# Antibody Fv variants against a bacterial phage tail protein

Target, a phage tail protein from bacteria: MPTESQLQTWLEQAYVARHKLSTGVLMVSFQHGDRRLTYNAADMAALDKYIAQLLEEIAQQKNGGAKRRRTYRVVQTGDGLT

Starting Fv, with heavy (HC) and light (LC) chains each numbered sequentially: VH: DVQLQESGPSLVKPSQTLSLTCSVTGDFYLSGYLSWIRKFPGNRLEYMGYVLLRSITFYNPSLKSRISITRDTSKNQYYLDLNSVTTEDTATYYCANFFFEYWGQGTLVTVSA VL: DIVLTQSPATLSVTPGNSVSLSCRASQSILSYLHWYQQKSHESPRLLIKYASESVSGIPSRFRGRGRGTRFRLSINSVETEDFGMYFCQQALKQPSTFGGGTKLEIK

Structure prediction before any mutation:
């Protein structure tokens, strides 16, 4: 699980990429952990979704941050999966 | 949630600088990116520009020589300065977040002698 | 700058009827068009993003479609609360630009 500092770094890179694409740069790339993410103008909606996901993760860490990899309502047994 | 609120003078004289503040609360969604938009009489909207992170900006070329957008991260405040105003700068001024889902209430600025 | 042309300038409708608003771009903006509603003395309210994506809290009677240079906002069964101004905005290239608006008014 990335630290808040790492999430902030990725968010800043994504914002800069968004700025570059909207001001005329044809393609941008940046690192996210071990992966290289690449975007062009046709991918700006995907970049915006990535930004929204980072913001969500940062918000979750600030709310006490417990990593919940899953939610098992079925552990209350009963009707399970709903 | 995020709330934005514009503040500043409602009346500015020609040739002066129009200075506005956007105050942000609930800042998890807004760190590093804020836009200014204005609405003229007659319902015409103009995108003025943004500030990103500490100092990365974009300014509408129609305003480039007169506009400055800055931020103070310690106060969660963003600033619009528009120099050398004329009566044509009379408008309602808004700040908005990166996704344009949160807007301030708007503040009417009248430029009049 | 990318010019957005909205039509009609004014659209009169009886509540209960459906309407469609047009926005045309001077060059392709792919799907990077957003729709806003603005009522008197209120701030703009985002209705539709990326031409056709829904926004949380917006009634499903609002639907967007289009890509490239031609876009439409549909309102099925207009309600009295829907009257006001509607704007499109392109978000592909800076400077971002807005259409001139369509006023939706009671017939």
């Amino acid at each position: 699980m990335p630290t808040e500092s790492q999430l902030q770094t990725w968010l800043e890179q994504a914002y800069v990429a968004r700025h570059k694409l909207s001001t005329g740069v044809l393609m941008v790339s940046f690192q996210h952990g071990d992966r290289r993410l690449t975007y062009n103008a046709a991918d700006m909606a995907a970049l915006d979704k990535y930004i929204a996901q980072l913001l969500e993760e940062i918000a979750q860490q600030k709310n006490g941050g417990a990593k919940r990899r899953r939610t098992y309502r079925v552990v209350q047994t009963g009707d399970g999966l709903t | 949630d995020v709330q934005l609120q514009e503040s500043g003078p409602s009346l500015v004289k020609p040739s002066q600088t129009l200075s506005l503040t956007c105050s942000v609360t609930g800042d998890f969604y807004l760190s590093g990116y804020l836009s200014w938009i204005r609405k003229f009489p007659g319902n015409r909207l103009e995108y003025m520009g943004y500030v990103l992170l500490r100092s990365i900006t974009f300014y509408n070329p129609s305003l480039k020589s007169r506009i400055s957008i800055t931020r103070d991260t310690s106060k969660n405040q963003y600033y619009l300065d528009l120099n050398s105003v004329t009566t044509e700068d009379t408008a309602t001024y808004y700040c908005a977040n990166f996704f344009f889902e949160y807007w301030g209430q708007g503040t009417l600025v009248t430029v009049s002698a | 700058d990318i010019v957005l042309t909205q039509s009609p300038a004014t659209l009169s409708v009886t509540p209960g009827n459906s309407v469609s608003l047009s926005c045309r771009a001077s060059q392709s903006i792919l799907s990077y068009l957003h729709w806003y509603q603005q009522k008197s003395h209120e701030s703009p309210r985002l209705l539709i993003k990326y031409a056709s994506e829904s926004v949380s809290g917006i009634p499903s009677r609002f639907r967007g479609r289009g890509r490239g240079t031609r876009f439409r906002l549909s309102i099925n069964s207009v309600e009295t609360e829907d009257f006001g101004m509607y704007f499109c905005q392109q978000a592909l290239k800076q400077p971002s630009t807005f259409g001139g608006g369509t006023k939706l008014e009671i017939k």

All structures and binding outcomes here are computational predictions, and none has been measured.

## Heavy-chain loops and light-chain CDR1 and CDR3

HC L52K + HC F99P ranks far lower than the starting design, which remains the parent sequence. In the parent, HC L52 lies against target Y15 and H19, and HC F99 against target D48, I51 and A52. The variant cannot be placed reliably, so its contacts are unknown. Lysine may be costly to bury and proline may distort CDR-H3, but their effects cannot be separated.

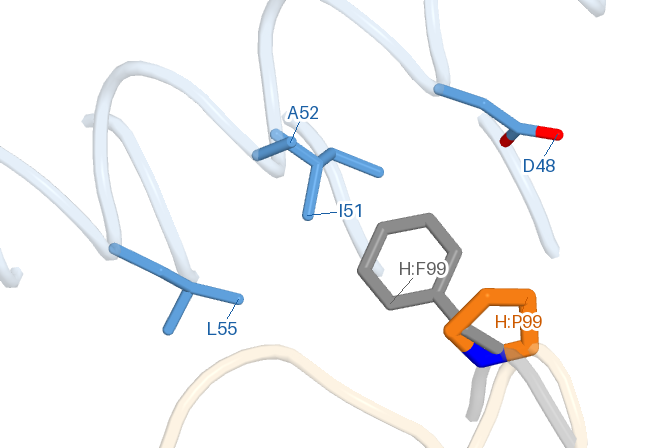
HC F99P is overlaid on the parent pose near target D48, I51, A52 and L55, with the old side chain gray, the new one orange and target residues blue. These views use one predicted model apiece and draw its polar contacts as dashes; the text goes by what most predictions agree on, which may be fewer bonds.

HC F58N + LC Y32W is predicted to weaken binding. LC Y32 hydrogen-bonds to the target backbone at A41, A42, M44 and A45; tryptophan, lacking the hydroxyl, keeps only the packing against M44 and A45. HC 58 stays peripheral. The pose shifts, and LC Q94 loses its backbone bond to target S22 and its contact with T23. These losses may outweigh a new salt bridge between LC E53 and target K49.

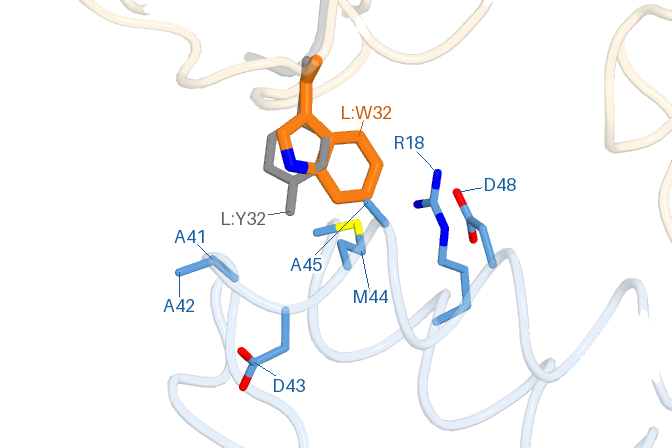
LC Y32W is shown with target A41, A42, M44 and A45.

With HC F28T + LC A91V, predicted binding is essentially unchanged, and the parent sequence is kept. Neither residue at HC 28 engages the target consistently. LC A91 only grazes target R18 and M44, whereas V91 hydrogen-bonds to R18 through its backbone. The shifted pose also brings HC F99 against target L55, without net benefit.

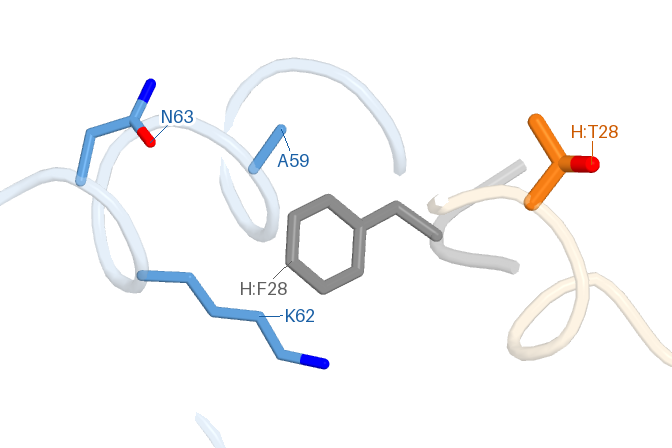
HC F28T is shown near target A59, K62 and N63.

HC Y33N + LC Y32Q + LC A91V ranks higher and becomes the parent sequence. HC N33 retains the contact with target Y15. LC Q32 still meets target M44 but gives up the tyrosine's backbone bonds, LC V91 again bonds to target R18, and HC F98 leaves target D48. Replacing two bulky rings may let the Fv settle into its shifted pose, although the contacts alone do not explain the gain, and no single edit can be credited.

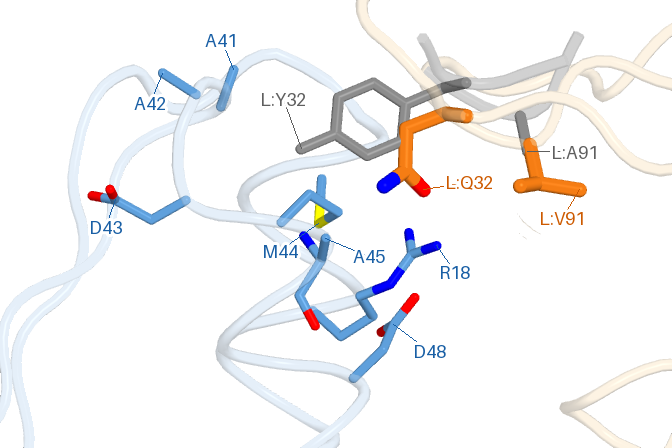
LC Y32Q + LC A91V is shown with target R18, A41, M44 and A45.

## CDR-H2 and the surface around target D48

HC S31V + HC F99I + LC Y50H ranks about level with the parent sequence and is not retained. HC V31 loses a marginal contact with target Y15, and HC I99 loses the phenylalanine's packing across target D48, I51, A52 and L55. LC H50 preserves both packing and a hydrogen bond with D48. New contacts from HC Y29 to target I58 and A59 may offset the losses.

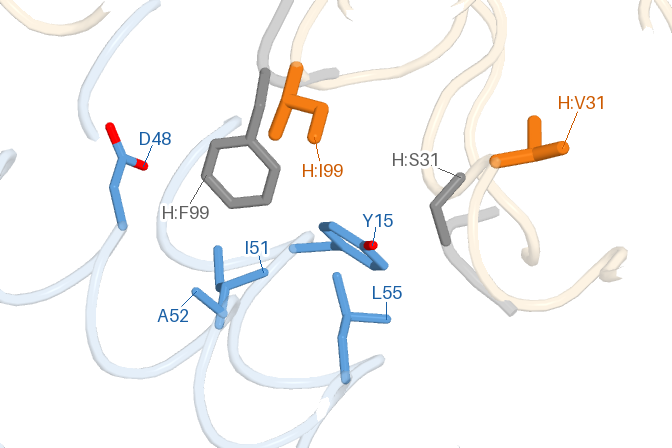
HC S31V + HC F99I is shown with target Y15, D48, I51, A52 and L55.

HC D27Y + HC L53I makes little difference to predicted binding. HC 27 exchanges a salt bridge with target R68 for packing against target A59. At HC 53, leucine touches target E12 and Y15, while isoleucine reaches only E12. Neither lost interaction appears essential in this combination.

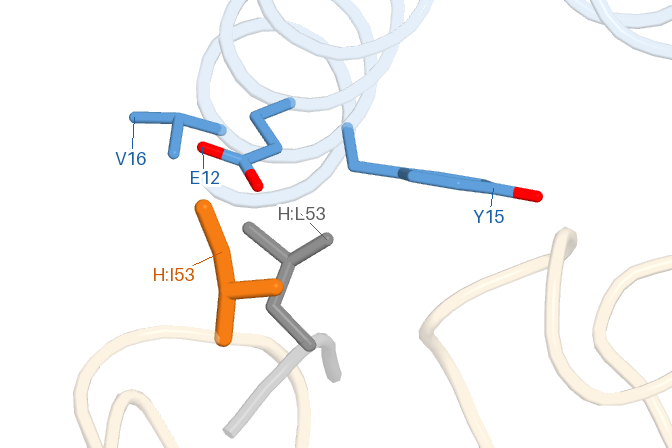
HC L53I is shown beside target E12, Y15 and V16.

Predicted binding is much weaker for HC L52I + HC L53A + LC Q32L. The Fv docks differently: HC 52 leaves target Y15 and H19, HC A53 has no stable contact, and LC 32 moves from target M44 to Y15 and V16. Reshaping both CDR-H2 leucines may loosen their fit to this helix, while a new hydrophobic residue in CDR-L1 may compete for it.

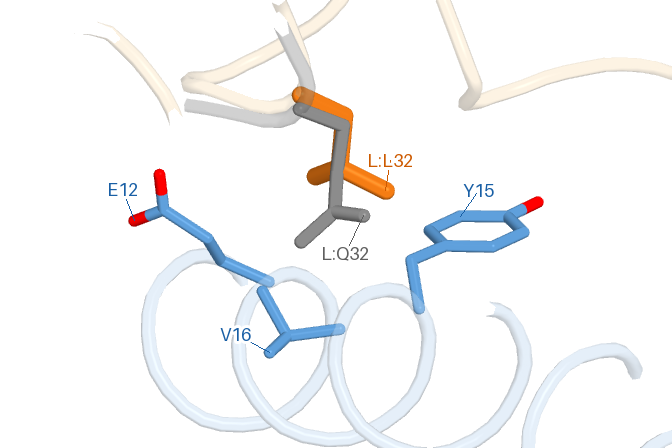
LC Q32L is shown near target E12, Y15 and V16, with the parent overlaid on the variant's pose.

HC F58I + HC F99Y is predicted to bind more weakly. HC 58 moves from target T23 to H19, and LC Q94 also loses T23. HC Y99 gains a hydrogen bond to target D48 but no longer covers A52 and L55. Poorer packing at either site could account for the decline.

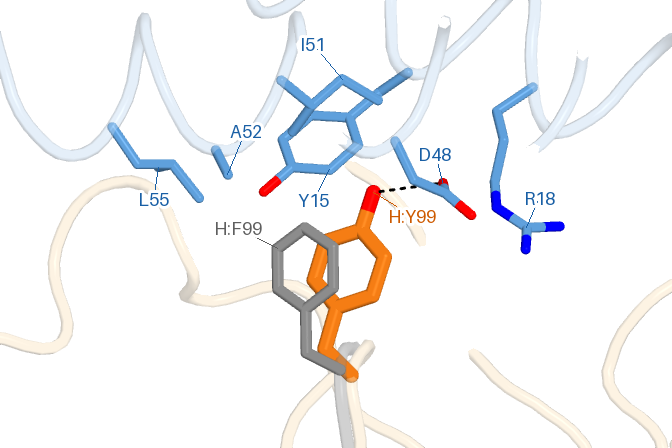
HC F99Y is shown with target D48, I51, A52 and L55.

For HC Y29N + HC Y50P + HC L53M, predicted binding is sharply reduced. In the parent sequence, HC Y29 rests on target K62, HC L53 on target E12 and Y15, and HC Y50 both packs against and hydrogen-bonds to target H19. No dependable pose emerges for the variant. Proline cannot reproduce the tyrosine's interactions and may disturb the strand entering CDR-H2, though the other edits could contribute.

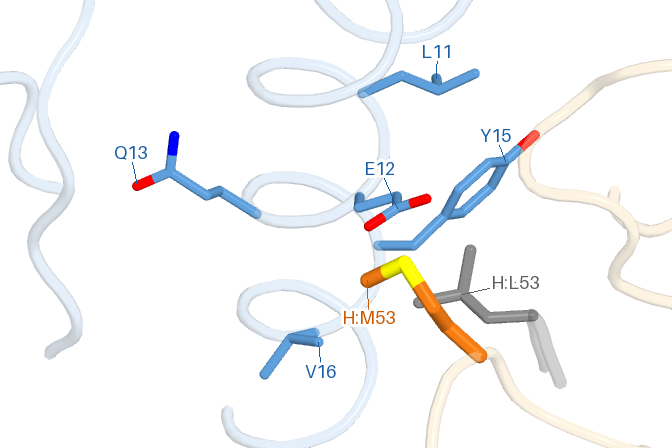
HC L53M is overlaid on the parent pose near target E12, Y15 and V16.

HC S31A + HC Y50T ranks lower. HC A31 gives up only a glancing contact with target Y15, but the short HC T50 loses both the packing and the hydrogen bond with target H19. Nearby, HC L52 leaves Y15 and HC I56 leaves H19, although HC F58 now reaches H19. This suggests that the tyrosine helps seat the whole loop, but its edit is not tested alone.

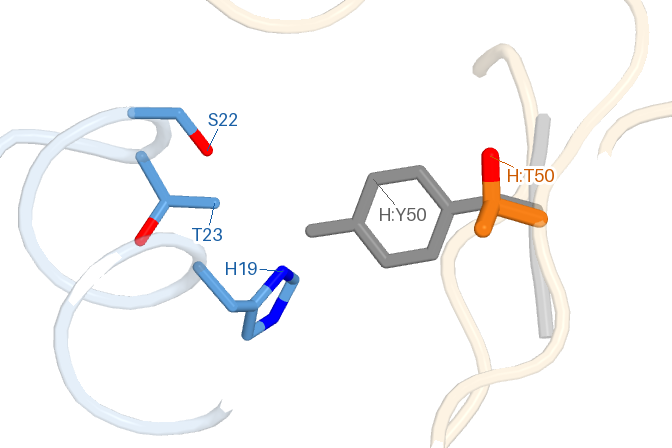
HC Y50T is shown with target H19, S22 and T23.

HC F99L + LC Y50R leaves predicted binding about the same. The broad contact of HC F99 shrinks to a light touch on target L55. LC R50 replaces the tyrosine's hydrogen bond to target D48 with a salt bridge and also meets target A45. A positive charge suits the aspartate and may compensate for the lost packing.

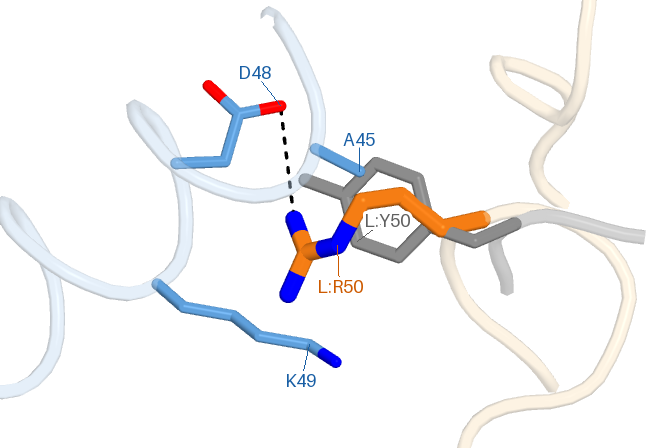
LC Y50R is shown with target A45, D48 and K49.

## CDR-H3 and the neighboring CDR1 loops

HC S31T + HC F98Y ranks alongside the parent sequence. HC Y98 keeps the phenylalanine's packing against target Y15, R18 and I51 and adds hydrogen bonds to R18 and D48, while HC T31 makes no lasting contact. The new bonds may only repay the cost of removing water from these polar groups.

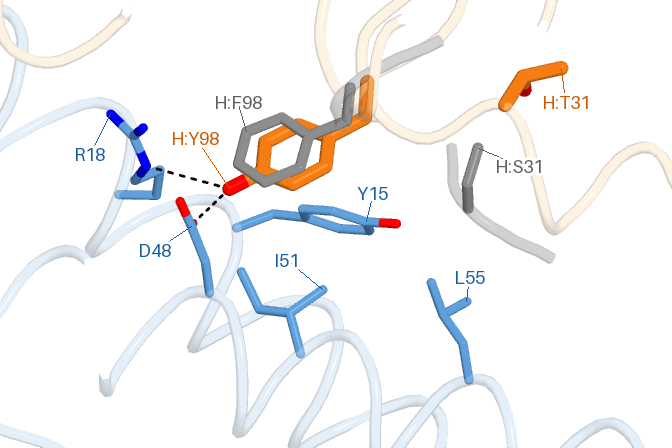
HC S31T + HC F98Y is shown with target Y15, R18, D48 and I51.

Predicted binding is effectively unchanged by HC N33P + HC F98L + LC Q32N. HC P33 still meets target Y15, HC L98 holds Y15 and R18 but loses I51, and the shorter LC N32 only brushes target A41 and M44. As the pose shifts, LC Y50 replaces LC V91 as a hydrogen-bond partner of target R18, which may cushion the losses.

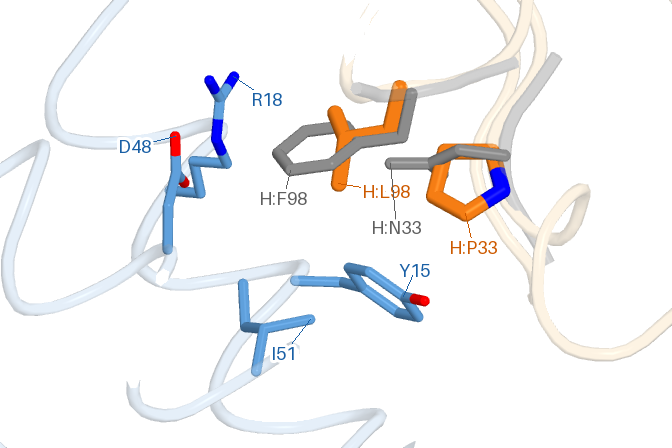
HC N33P + HC F98L is shown with target Y15, R18, D48 and I51.

HC L30V + HC F98I + LC L30F has no appreciable effect on predicted binding. HC V30 loses target K62, and HC I98 retains only target Y15. LC F30 extends the leucine's contact with target A42 to include A41. In the shifted pose, LC V91 loses its bond to target R18, perhaps balanced by Y15 gaining a hydrogen bond from HC N33 and packing from HC F99.

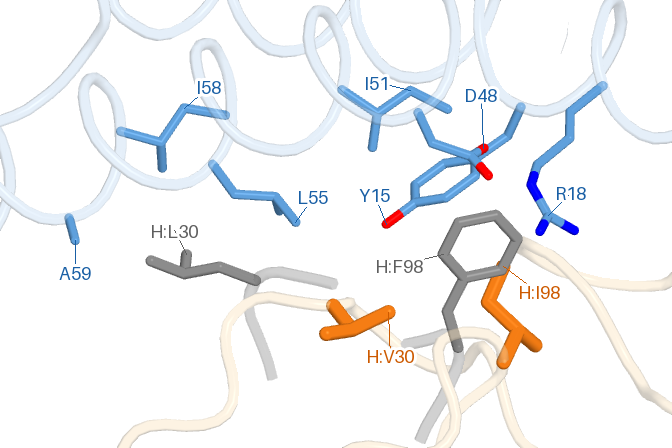
HC L30V + HC F98I is shown with target Y15, R18, I51 and L55.

HC F99R + LC L30Y is predicted to strengthen binding and becomes the parent sequence. HC R99 keeps only target L55 from the phenylalanine's contacts, with no modelled salt bridge to target D48. LC Y30 spreads over target A41 and A42, whose small side chains leave room for a flat ring. However, LC F30 makes the same contacts in the preceding variant without an overall gain, so this packing does not fully explain the result, and the credit belongs to the pair.

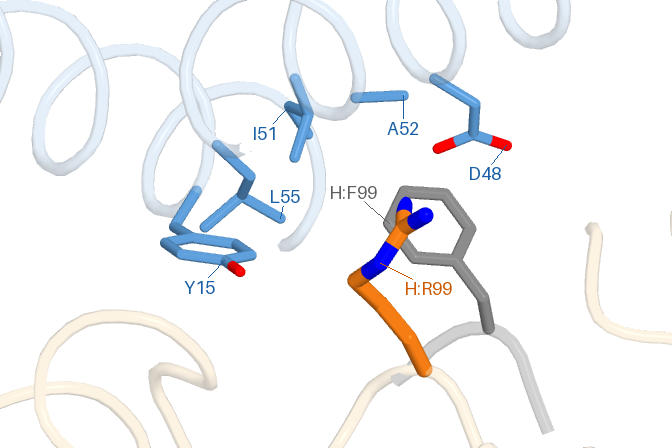
HC F99R is shown with target D48, I51, A52 and L55.

## CDR-L3 and its surroundings

HC N33P + LC K93R + LC Q94N ranks about the same as the new parent sequence and is not carried forward. HC P33 firms up a marginal contact with target Y15. LC K93 only skims target S22, whereas R93 hydrogen-bonds to the backbone of target L21. LC N94 loses target T23 but keeps the backbone-to-backbone bond with S22, an interaction that does not use the side chain.

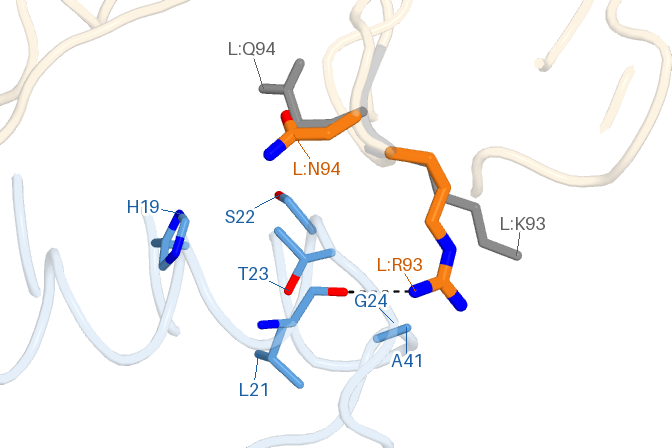
LC K93R + LC Q94N is shown with target L21, S22 and T23.

With LC Q32N + LC K93R, predicted binding stays level. In this parent sequence, LC Q32 hydrogen-bonds to target R18 and touches M44; asparagine, a methylene shorter, keeps only M44. The pose shifts, LC R93 again bonds to the backbone of target L21, and LC Y50 gains target A45, possibly making up the difference.

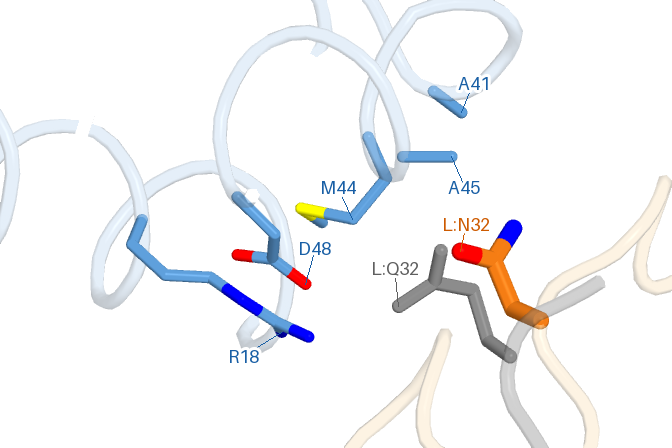
LC Q32N is shown with target R18, M44 and D48.

HC L30P + LC L92F is predicted to bind about as tightly as the parent sequence. HC P30 trades diffuse, slight contacts for packing against target Y15, and LC F92 adds target A41 to M44. Meanwhile, LC Y30 loses A41, and LC Q32 switches its hydrogen bond from target R18 to D48. The contacts seem mostly to be redistributed.

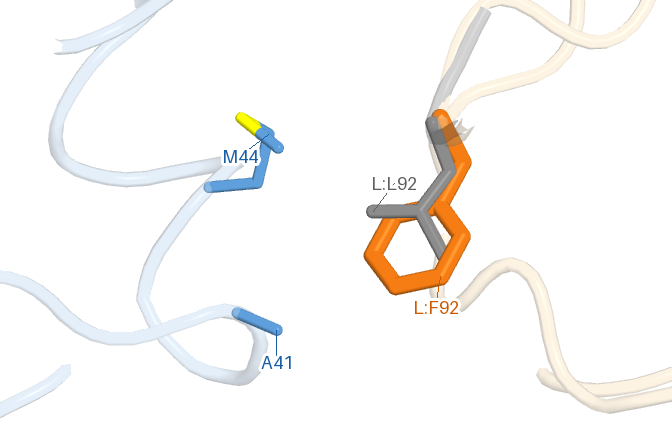
LC L92F is shown with target A41 and M44.

## The interface as a whole

The best design carries HC Y33N + HC F99R + LC L30Y + LC Y32Q + LC A91V. It ranks higher than the starting design, and its interface is predicted with confidence.

Its sequence: VH: DVQLQESGPSLVKPSQTLSLTCSVTGDFYLSGNLSWIRKFPGNRLEYMGYVLLRSITFYNPSLKSRISITRDTSKNQYYLDLNSVTTEDTATYYCANFRFEYWGQGTLVTVSA VL: DIVLTQSPATLSVTPGNSVSLSCRASQSIYSQLHWYQQKSHESPRLLIKYASESVSGIPSRFRGRGRGTRFRLSINSVETEDFGMYFCQQVLKQPSTFGGGTKLEIK

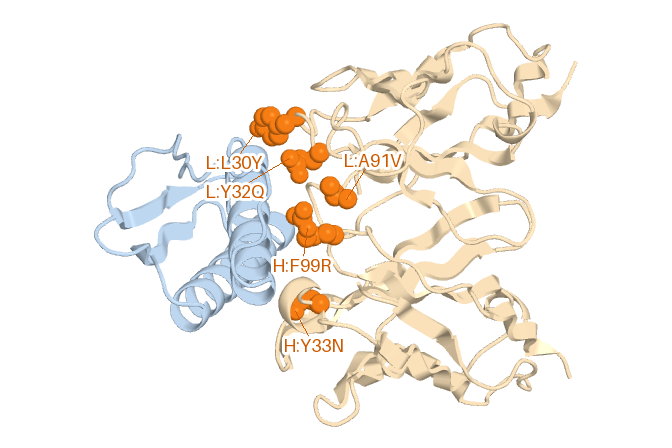
The final complex is shown with the target pale blue, the binder pale orange and side chains that differ from the start as orange spheres.

The predictions favor a hydrophobic CDR-H2 against the target helix bearing E12, Y15, H19 and T23: tyrosine at HC 50 to pack and hydrogen-bond with H19, leucines at HC 52 and 53, isoleucine at HC 56 and phenylalanine at HC 58. HC 53 also tolerates isoleucine. HC 98 suits an aromatic or sizeable aliphatic residue against target Y15.

In the light chain, they favor tyrosine at LC 30 over target A41 and A42, an amide at LC 32 near target R18 and M44, and a hydrogen-bond donor or cation at LC 50 beside target D48. The backbones of LC 91 and 94 engage target R18 and S22. HC 99 need not be aromatic, and arginine there is favored together with LC Y30.

Because all edits come in combination, the cautions are provisional. The predictions argue against replacing HC Y50, L52 or F58, against proline or tyrosine at HC 99, and against tryptophan or leucine at LC 32. An added hydrogen bond or salt bridge is no assurance of stronger predicted binding.